# Heavy and light chain swaps on a recombinase helix: a design review

His90 is the most distinctive residue of this site: an aromatic, polar side chain on a target helix otherwise rich in leucine. Glu86 and Val87 lie before it in the sequence, and Leu91, Leu93 and Leu94 follow. Two further polar spots complete the surface: Arg52 with Asn56, and Asp66 beside Thr63.

The target is a recombinase family protein from Kribbella, possibly one domain of it. The binder is an antibody Fv, with residues numbered sequentially along each chain. Structures and binding effects alike were computed, not measured, and would need experiments to confirm them.

Target sequence: MTGKAPAVAYVNANLLITESEVTRVRESMARFADEWGYDLDRVHVEDRTSGRSAFNAMVTQLTAEDITTVLVPSLHHFAGIGHPVEVKNHLQLLTAGRVIPTGTT

Starting design, the first parent sequence: VH: QVQLQQSGAEVKKPGSSVKVSCKASGGSINKNILSWVRQAPGQGLEWMGGIFQMLEARNYAQKFQGRVTITADESTSTAYMELSSLRSEDTAVYYCAQNHRSIRVLYYWGKGTLVTVSS VL: SYVLTQPPSASGTPGQRVAISCSGSNSNTRYEGTHWYQQLPGAAPKLLIYSNNKRPSGVPDRFSGSNSGTSASLAISRLQSEDEADYYCAAIKITGIIAVFGGGTKVTVL

Folding the sequences together gives this model.
Amino acid sequence: MTGKAPAVAYVNANLLITESEVTRVRESMARFADEWGYDLDRVHVEDRTSGRSAFNAMVTQLTAEDITTVLVPSLHHFAGIGHPVEVKNHLQLLTAGRVIPTGTT
Amino acid sequence: QVQLQQSGAEVKKPGSSVKVSCKASGGSINKNILSWVRQAPGQGLEWMGGIFQMLEARNYAQKFQGRVTITADESTSTAYMELSSLRSEDTAVYYCAQNHRSIRVLYYWGKGTLVTVSS
Amino acid sequence: SYVLTQPPSASGTPGQRVAISCSGSNSNTRYEGTHWYQQLPGAAPKLLIYSNNKRPSGVPDRFSGSNSGTSASLAISRLQSEDEADYYCAAIKITGIIAVFGGGTKVTVL
Repeated sequence: MTGKAPAVAYVNANLLITESEVTRVRESMARFADEWGYDLDRVHVEDRTSGRSAFNAMVTQLTAEDITTVLVPSLHHFAGIGHPVEVKNHLQLLTAGRVIPTGTT
Repeated sequence: QVQLQQSGAEVKKPGSSVKVSCKASGGSINKNILSWVRQAPGQGLEWMGGIFQMLEARNYAQKFQGRVTITADESTSTAYMELSSLRSEDTAVYYCAQNHRSIRVLYYWGKGTLVTVSS
Repeated sequence: SYVLTQPPSASGTPGQRVAISCSGSNSNTRYEGTHWYQQLPGAAPKLLIYSNNKRPSGVPDRFSGSNSGTSASLAISRLQSEDEADYYCAAIKITGIIAVFGGGTKVTVL
């Protein structure tokens, strides 16, 4: 019997136009996690006031809790941190795991 | 292809601090995992801490927590390890080491920096 | 706290095979590896084996690694005088940047 794999999510709310769009993305990521067998612990949301502090909190959680899966709506959500593909590759290096785009905006 | 150039040997008094540098050529210091490892005379390898500056991730071995600070400067491609409140048992060779691409190990090593702590 | 245990020494004659064990302690913290380093006298460590059994470019195929349960082994076949060195096993925490080294094994070529 396998349990659900732990995961966290990252959302850059600065890419989303409305509050209802943010809520819809969060709900879609939760459904993705449930459908594919991930135990989604936390969605880290970056906004206009946070700089990169939500991203940094996610990195801290990954290493403190040995979480190897990061869900993201698309890689463009990393654009505030660095080049999206490079950020993905560096997270995968840090965790020996995967960054999974869920296919939402 | 990555080379890690470390600063020269140092002689320090107990109670002082030392700051050892590690300059990467052929790669980016900020976009890789870099570790500091020391080796006292006749002893084994001891991991002290590491940094992944792009992700703003740092970890220190419990033994050194509070005494060690690891930083990186992207503009000079140089990492630093500072060890404070030095004691005679801190006499060691201090190495920096870096990963290779996606291989998550201490792959490339500097030649080491001897730090001698004596009165 | 995760501990890697190695024998303090091993020896062989030229042409023979020497094997070095590396045993991990029980831990709730997950570690990735085993990796192996060679340290020649007066030199920095050099990566010899990574991810249990993979050789970096330039490492001769007479060096091999294996893993069985909680124990790993480095084997040096066709032992040569230049293999006289200290050998360390290592593991890296599954996430992050934390590494652990074994205590080292001095290999003597008789």

In the starting model, the heavy chain covered the helix and reached Arg52, while light-chain CDR-L3 worked around Thr63, Asp66 and Leu94.

## Light Thr95 to Met

The swap of light Thr95 to Met was predicted to destabilize the complex severely, so the parent sequence stayed as it was. Thr95, in CDR-L3, had used its side chain to hydrogen-bond Asp66 and the backbone of Thr63, and it also touched the target's own Thr95. The model could not place Met95 reliably. Methionine is longer and cannot replace those hydrogen bonds, which may explain the loss.

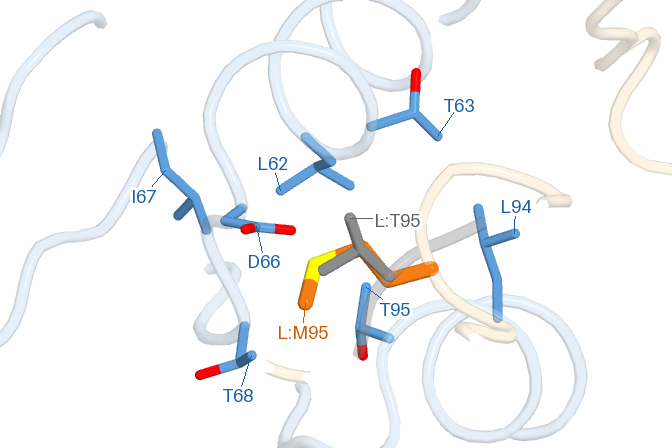
Light Thr95 to Met near target Thr63, Asp66 and Thr95, with the old side chain gray, the new one orange and target residues blue. Each close-up shows one of several predicted models, with close polar atoms joined by dashes; the discussion ignores those that don't recur across predictions.

## Heavy Ala57 to Val

Changing heavy Ala57 to Val was predicted to boost binding, and this mutant became the parent sequence. Ala57, in CDR-H2, had only grazed the target's Val59; Val57 lightly met both Val59 and Leu94. Glu56 next door lost its packing against the target's Asn56. A slightly larger greasy side chain plausibly suits this greasy edge, though such faint contacts explain little by themselves.

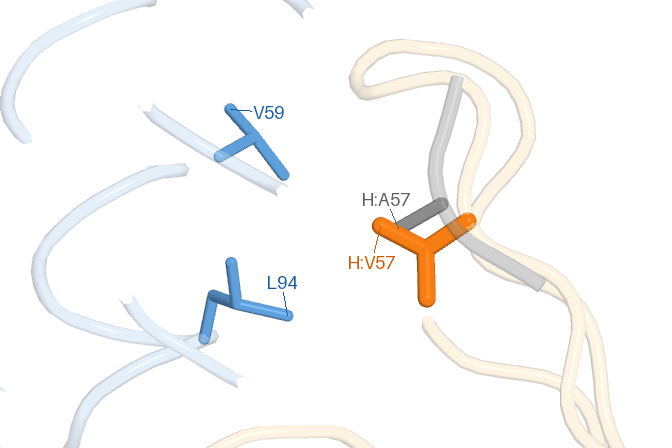
Heavy Ala57 to Val, facing target Val59 and Leu94.

## Light Gly96 to Leu

With light Gly96 swapped to Leu, the complex was predicted to be strongly destabilized, and the mutant was dropped. Gly96 had paired with Leu94 of the target through a hydrogen bond between the two backbones. No trustworthy position emerged for Leu96. The likely problem is bulk, since glycine has no side chain to accommodate and leucine has a sizeable one.

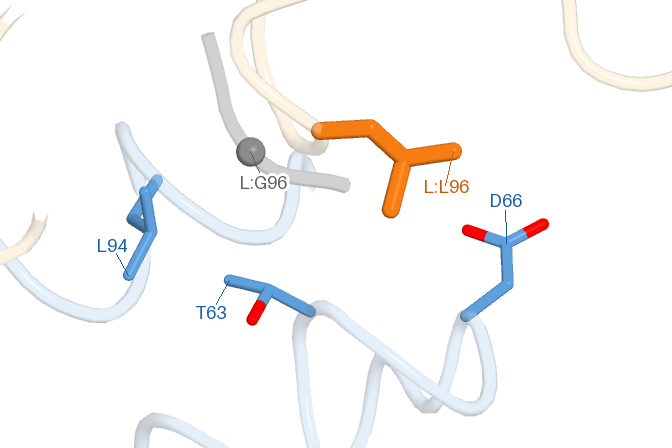
Light Gly96 to Leu, beside target Leu94, Thr63 and Asp66.

## Heavy Phe52 to Leu with heavy Ser102 to Asp

Together, heavy Phe52 to Leu and heavy Ser102 to Asp were predicted to diminish binding plainly, leaving the parent sequence in place. Phe52 had covered His90, Leu93 and Leu94; Leu52 kept only Leu94. Residue 102, in CDR-H3, made slight contact with Leu93 either way. Elsewhere, Lys31 gained a backbone hydrogen bond to His90, but Met54 lost its backbone hydrogen bond to Arg52 and Glu56 lost its hydrogen bond to Asn56. Losing the aromatic ring probably contributed, although the two swaps were not separated.

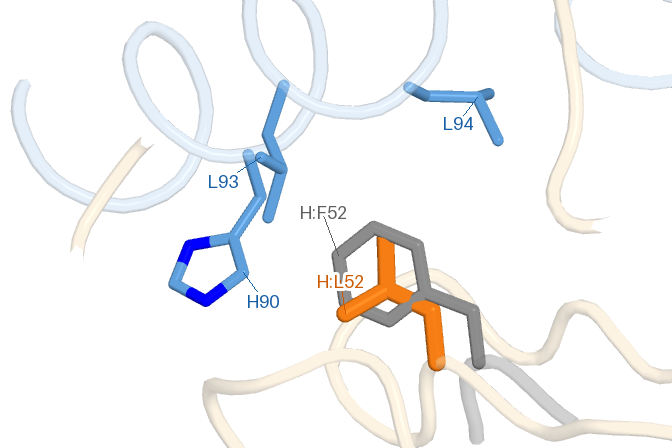
Heavy Phe52 to Leu, against target His90, Leu93 and Leu94.

## Heavy Leu55 to Ile with heavy Ser102 to Met

The pair heavy Leu55 to Ile and heavy Ser102 to Met was predicted to destabilize the complex by a wide margin, and it was not kept. Leu55, in CDR-H2, had nestled among the target's Phe55, His90, Leu91 and Leu94, while Ser102 had only brushed Leu93. Neither replacement could be positioned with confidence. Isoleucine is as greasy as leucine but branches differently, so shape may matter here; Met102 could equally be at fault.

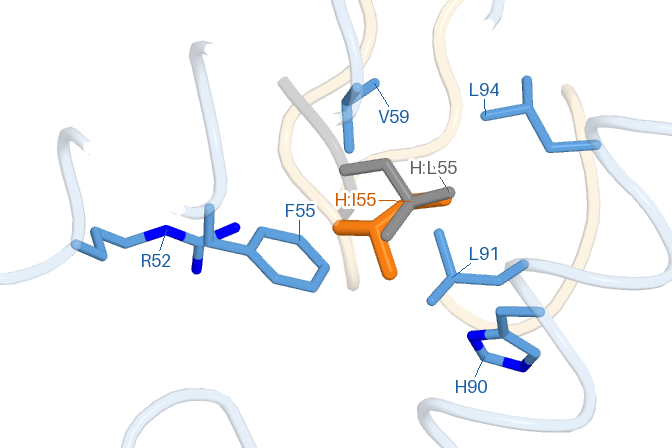
Heavy Leu55 to Ile, among target Phe55, His90, Leu91 and Leu94.

## Light Ile94 to Asp with light Ile97 to Ser

Swapping light Ile94 to Asp and light Ile97 to Ser was predicted to diminish binding severely; the parent sequence stood. Ile94 had rested against Asp66, where Asp94 kept only a weak contact. Ile97's faint touch on Leu94 disappeared with Ser97. Lys93 also lost its hydrogen bond to the Thr63 backbone, and both Lys31 and Phe52 lost their packing against His90. New contacts from Lys31, Met54 and light Thr95 did not compensate. Setting one negative charge near another is a plausible part of the trouble, but the pair hides each swap's share.

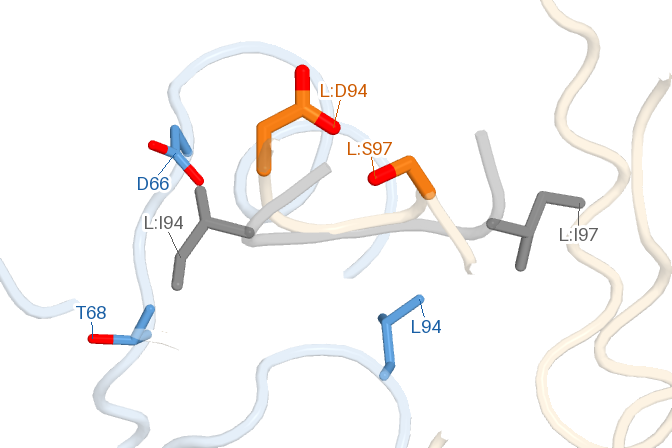
Light Ile94 to Asp and light Ile97 to Ser, near target Asp66, Thr68 and Leu94.

## Heavy Leu55 to Gln with heavy Arg104 to Val

Heavy Leu55 to Gln combined with heavy Arg104 to Val was predicted to destabilize the complex greatly, and the mutant went no further. Leu55 had its greasy surroundings, and Arg104, in CDR-H3, had used its side chain to hydrogen-bond the Leu93 backbone while lying against Leu93 and Ala96. Both new residues lacked a dependable placement. Valine cannot make arginine's hydrogen bond, and glutamine is polar where leucine was not, so either swap could have hurt.

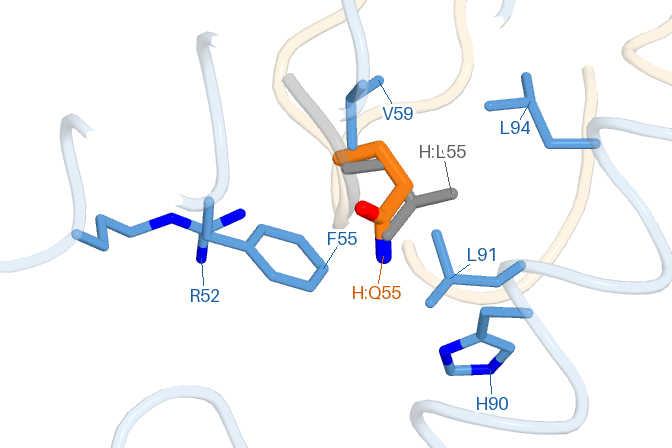
Heavy Leu55 to Gln laid onto the parent's pose, near target Phe55, His90, Leu91 and Leu94.

## Light Lys93 to Ser

The single swap of light Lys93 to Ser was predicted to diminish binding sharply, so it was set aside. Lys93, in CDR-L3, had formed a salt bridge with Asp66 and a side-chain hydrogen bond to the backbone of Thr63. Ser93 could not be modelled there with any assurance. Serine is short and uncharged, so the loss of the salt bridge offers a reasonable explanation.

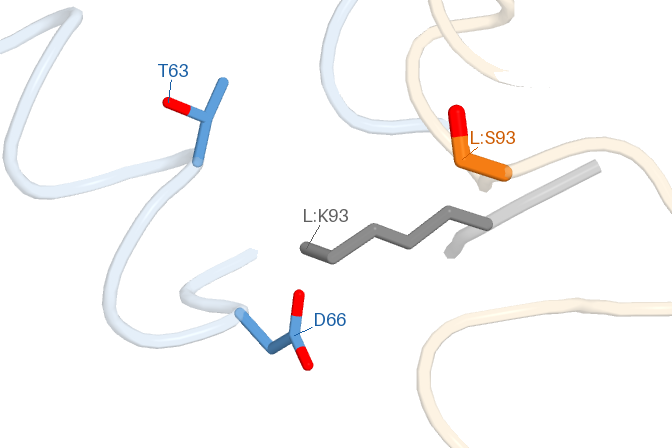
Light Lys93 to Ser laid onto the parent's pose, by target Thr63 and Asp66.

## Heavy Val57 to Phe with light Gly96 to Ser

Heavy Val57 to Phe together with light Gly96 to Ser was predicted to be heavily destabilizing to the complex, and Val57 and Gly96 were retained. Val57 had lightly touched Val59 and Leu94, and Gly96 had held its backbone pairing with Leu94. The model gave no reliable location for either new side chain. Both swaps add size, which may be the common difficulty, but their effects cannot be told apart.

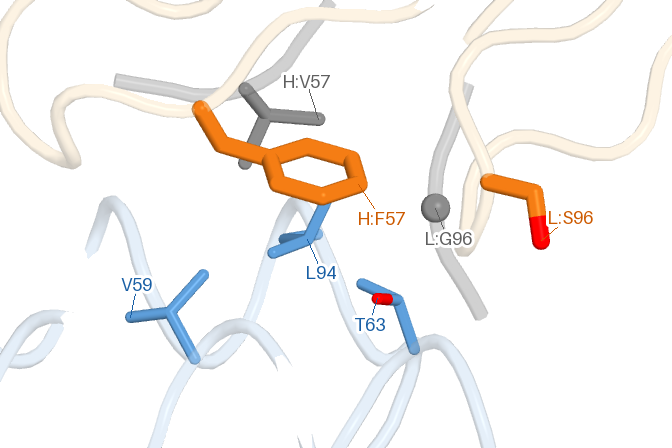
Heavy Val57 to Phe and light Gly96 to Ser, around target Val59, Thr63 and Leu94.

## Heavy Leu55 to Gln

Heavy Leu55 to Gln, made by itself, was predicted to destabilize the complex strongly, and the parent sequence was unchanged. This mutant kept Arg104, so the glutamine swap alone was enough for a large predicted loss. Leu55 had filled a space lined by Phe55, His90, Leu91 and Leu94, and Gln55 found no secure place in it. A polar amide probably fits poorly among those mostly greasy neighbors.

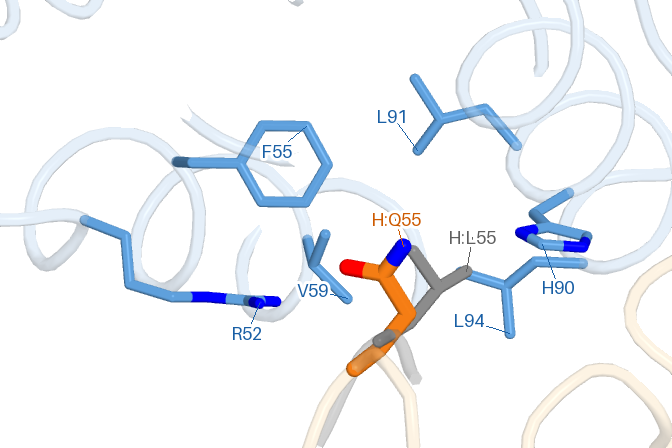
Heavy Leu55 to Gln as a single swap, laid onto the parent's pose by target Phe55, His90, Leu91 and Leu94.

## Heavy Ile103 to Lys with light Lys93 to Asp

Making heavy Ile103 to Lys and light Lys93 to Asp at once was predicted to diminish binding by a large amount; neither swap was carried forward. Ile103, in CDR-H3, had made only marginal contact with Leu93, whereas Lys93 had its salt bridge to Asp66 and its hydrogen bond to Thr63. Neither replacement settled convincingly. Asp93 would bring a negative charge toward negative Asp66, a likely source of repulsion, though Lys103 may also have contributed.

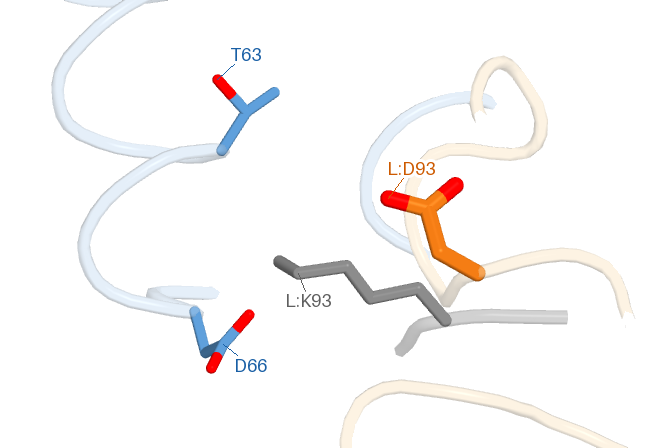
Light Lys93 to Asp, facing target Asp66 and Thr63.

## Heavy Ile33 to Trp with heavy Asn99 to Tyr

The double swap of heavy Ile33 to Trp and heavy Asn99 to Tyr was predicted to destabilize the complex markedly, and it was discarded. Ile33, in CDR-H1, had sat against Leu93; Trp33 kept no lasting contact. Residue 99 met Leu93 only lightly before and after. Arg104 lost both its hydrogen bond and its packing at Leu93, and Met54 lost its backbone hydrogen bond to Arg52. Two much larger aromatic side chains may have disturbed the fit around Leu93.

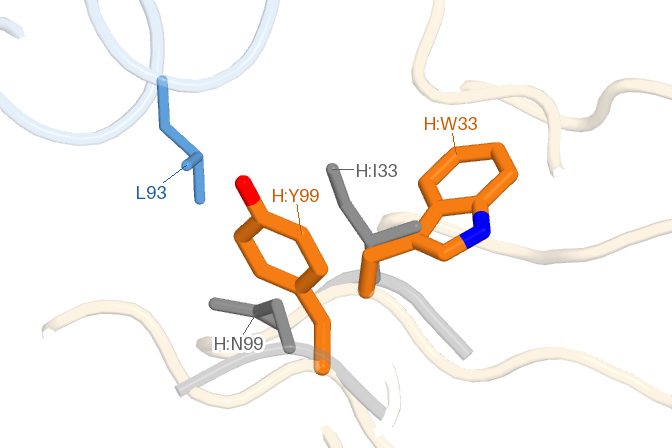
Heavy Ile33 to Trp and heavy Asn99 to Tyr, near target Leu93.

## Light Gly96 to Val

Light Gly96 to Val, a lone swap, was predicted to diminish binding severely, and glycine stayed. Its backbone hydrogen bond with Leu94 was the contact at stake, and Val96 could not be placed dependably. Valine is smaller than leucine, yet it met the same result, which suggests there is little spare room here.

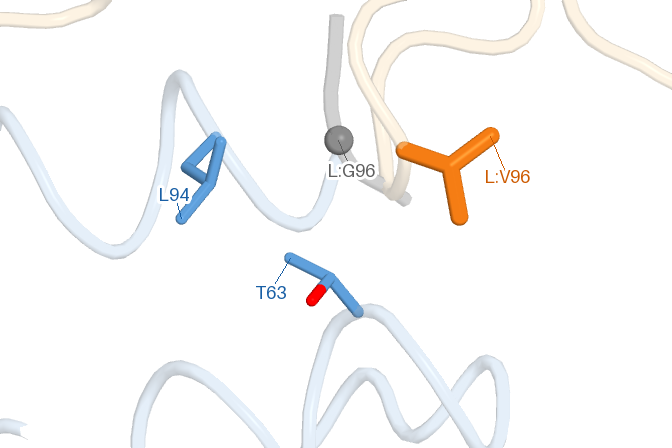
Light Gly96 to Val, beside target Thr63 and Leu94.

## Heavy Met54 to Phe with heavy Ile103 to Thr

Heavy Met54 to Phe plus heavy Ile103 to Thr was predicted to stabilize the complex, and this mutant became the new parent sequence. Phe54 kept the backbone hydrogen bond to Arg52 and the contact with His90, and added Val87. Thr103 met Leu93 as slightly as Ile103 had, while Arg104 lost its contact with Ala96. The broad aromatic ring plausibly helped at His90 and Val87, but the contacts do not show what Thr103 contributed.

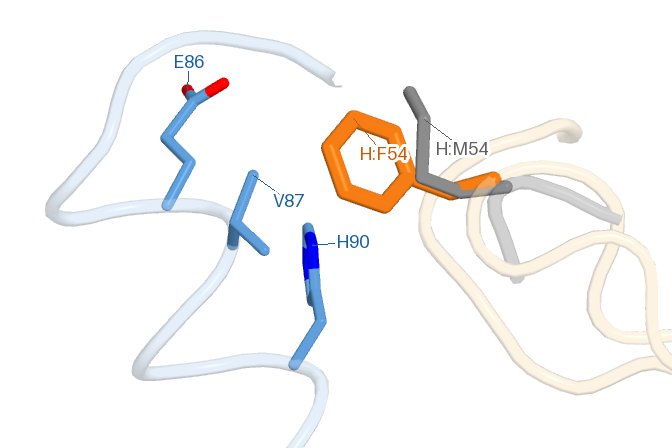
Heavy Met54 to Phe, over target Glu86, Val87 and His90.

## Heavy Glu56 to Ser with light Gly96 to Asp

Heavy Glu56 to Ser and light Gly96 to Asp, taken together, were predicted to diminish binding drastically, so the parent sequence held. Glu56 had formed a salt bridge with Arg52 and a hydrogen bond to Asn56; Ser56 only skimmed both. Asp96 put a negative charge close to Asp66, and Lys93 lost its hydrogen bond to Thr63. New contacts from heavy Arg101 did not offset this. Lost and clashing charges are the likely reason, with the blame unassigned between the swaps.

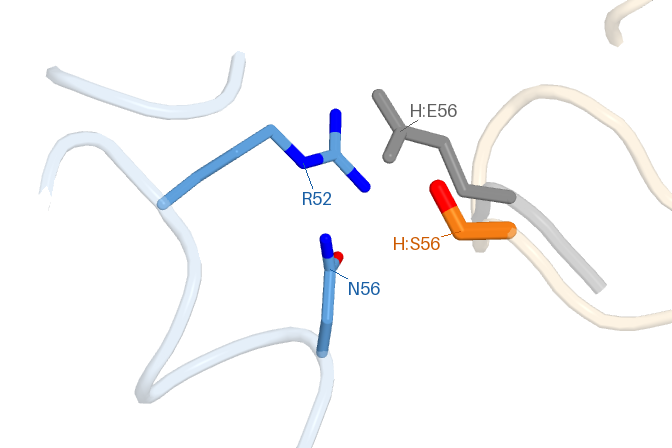
Heavy Glu56 to Ser, opposite target Arg52 and Asn56.

## Heavy Phe52 to Tyr with light Thr95 to Val

Heavy Phe52 to Tyr with light Thr95 to Val was predicted to boost binding, and the mutant replaced the parent sequence. Tyr52 kept its contacts with His90 and Leu94, gave up Leu93 and gained a hydrogen bond to His90. Val95 gave up the threonine's hydrogen bonds but still lay against Leu62, Thr63, Asp66 and the target's Thr95. Lys31 and Phe54 also came to rest on Glu86. Tyrosine's added polar group is a plausible benefit; whether Val95 helped or was merely tolerated is unresolved.

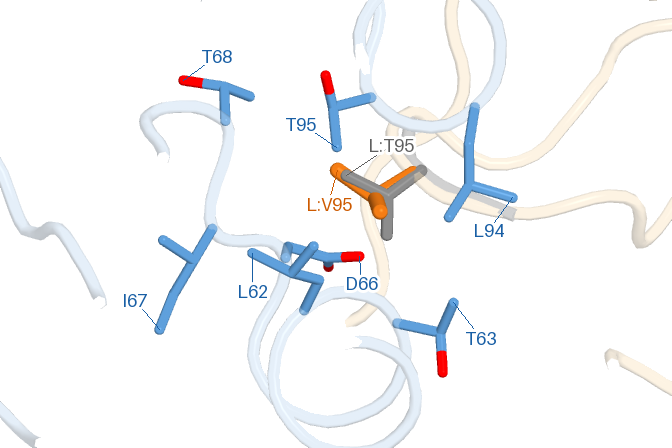
Light Thr95 to Val, near target Leu62, Thr63, Asp66 and Thr95.

## Heavy Leu55 to Arg with light Arg30 to Asn

Heavy Leu55 to Arg and light Arg30 to Asn were jointly predicted to destabilize the complex profoundly, and the parent sequence was kept. Leu55 still occupied its greasy surroundings, while Arg30, in CDR-L1, had only a passing contact with Asp66. Neither new side chain could be located with confidence. A long, charged arginine probably suits Leu55's position badly, though the Arg30 swap leaves some doubt.

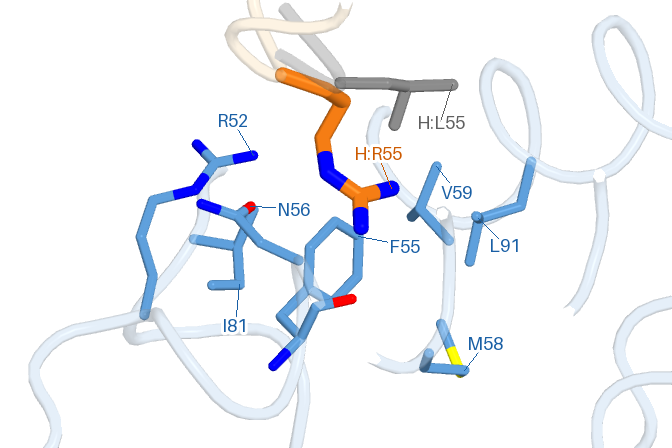
Heavy Leu55 to Arg laid onto the parent's pose, near target Phe55, Asn56 and Leu91.

## The final design

The overall best was the mutant that introduced heavy Tyr52 and light Val95. It also carried heavy Phe54, Val57 and Thr103, and was predicted to bind far better than the starting design, with a confidently modelled interface.

Final design: VH: QVQLQQSGAEVKKPGSSVKVSCKASGGSINKNILSWVRQAPGQGLEWMGGIYQFLEVRNYAQKFQGRVTITADESTSTAYMELSSLRSEDTAVYYCAQNHRSTRVLYYWGKGTLVTVSS VL: SYVLTQPPSASGTPGQRVAISCSGSNSNTRYEGTHWYQQLPGAAPKLLIYSNNKRPSGVPDRFSGSNSGTSASLAISRLQSEDEADYYCAAIKIVGIIAVFGGGTKVTVL

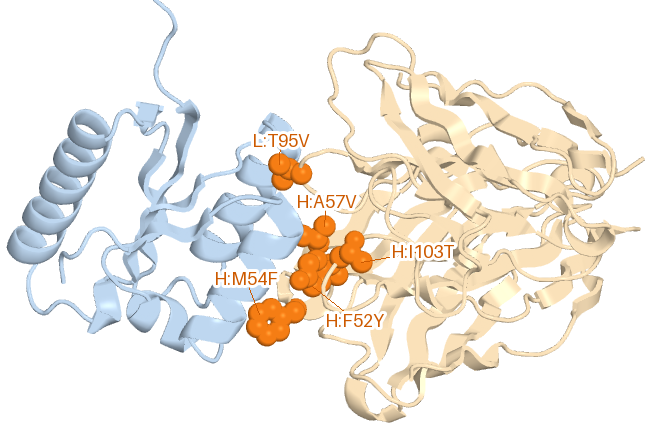
The whole final complex, with the target pale blue, the binder pale orange and the side chains changed from the start shown as orange spheres.

## What this target wants from a binder

The predictions favor an aromatic heavy-chain surface over His90: Tyr at 52 and Phe at 54, each supported only by a paired swap. Heavy 55 should stay Leu. Gln failed there alone, and Ile and Arg failed in company. At heavy 57, small and greasy Val is favored, while Phe is doubtful.

Charges should be matched. Light Lys93 suits Asp66, and its replacement by Ser alone was predicted to be very costly. Heavy Glu56 pairs with Arg52, and Lys31, never varied, pairs with Glu86. Heavy Arg104 appears useful at Leu93, but was changed only alongside Leu55.

Light 96 should remain Gly: Leu and Val each failed alone, and Ser and Asp failed in pairs. Light 95 accepts compact Val or Thr, but not Met. The predictions advise against bulk at light 96, polar or charged groups at heavy 55, and extra negative charge near Asp66.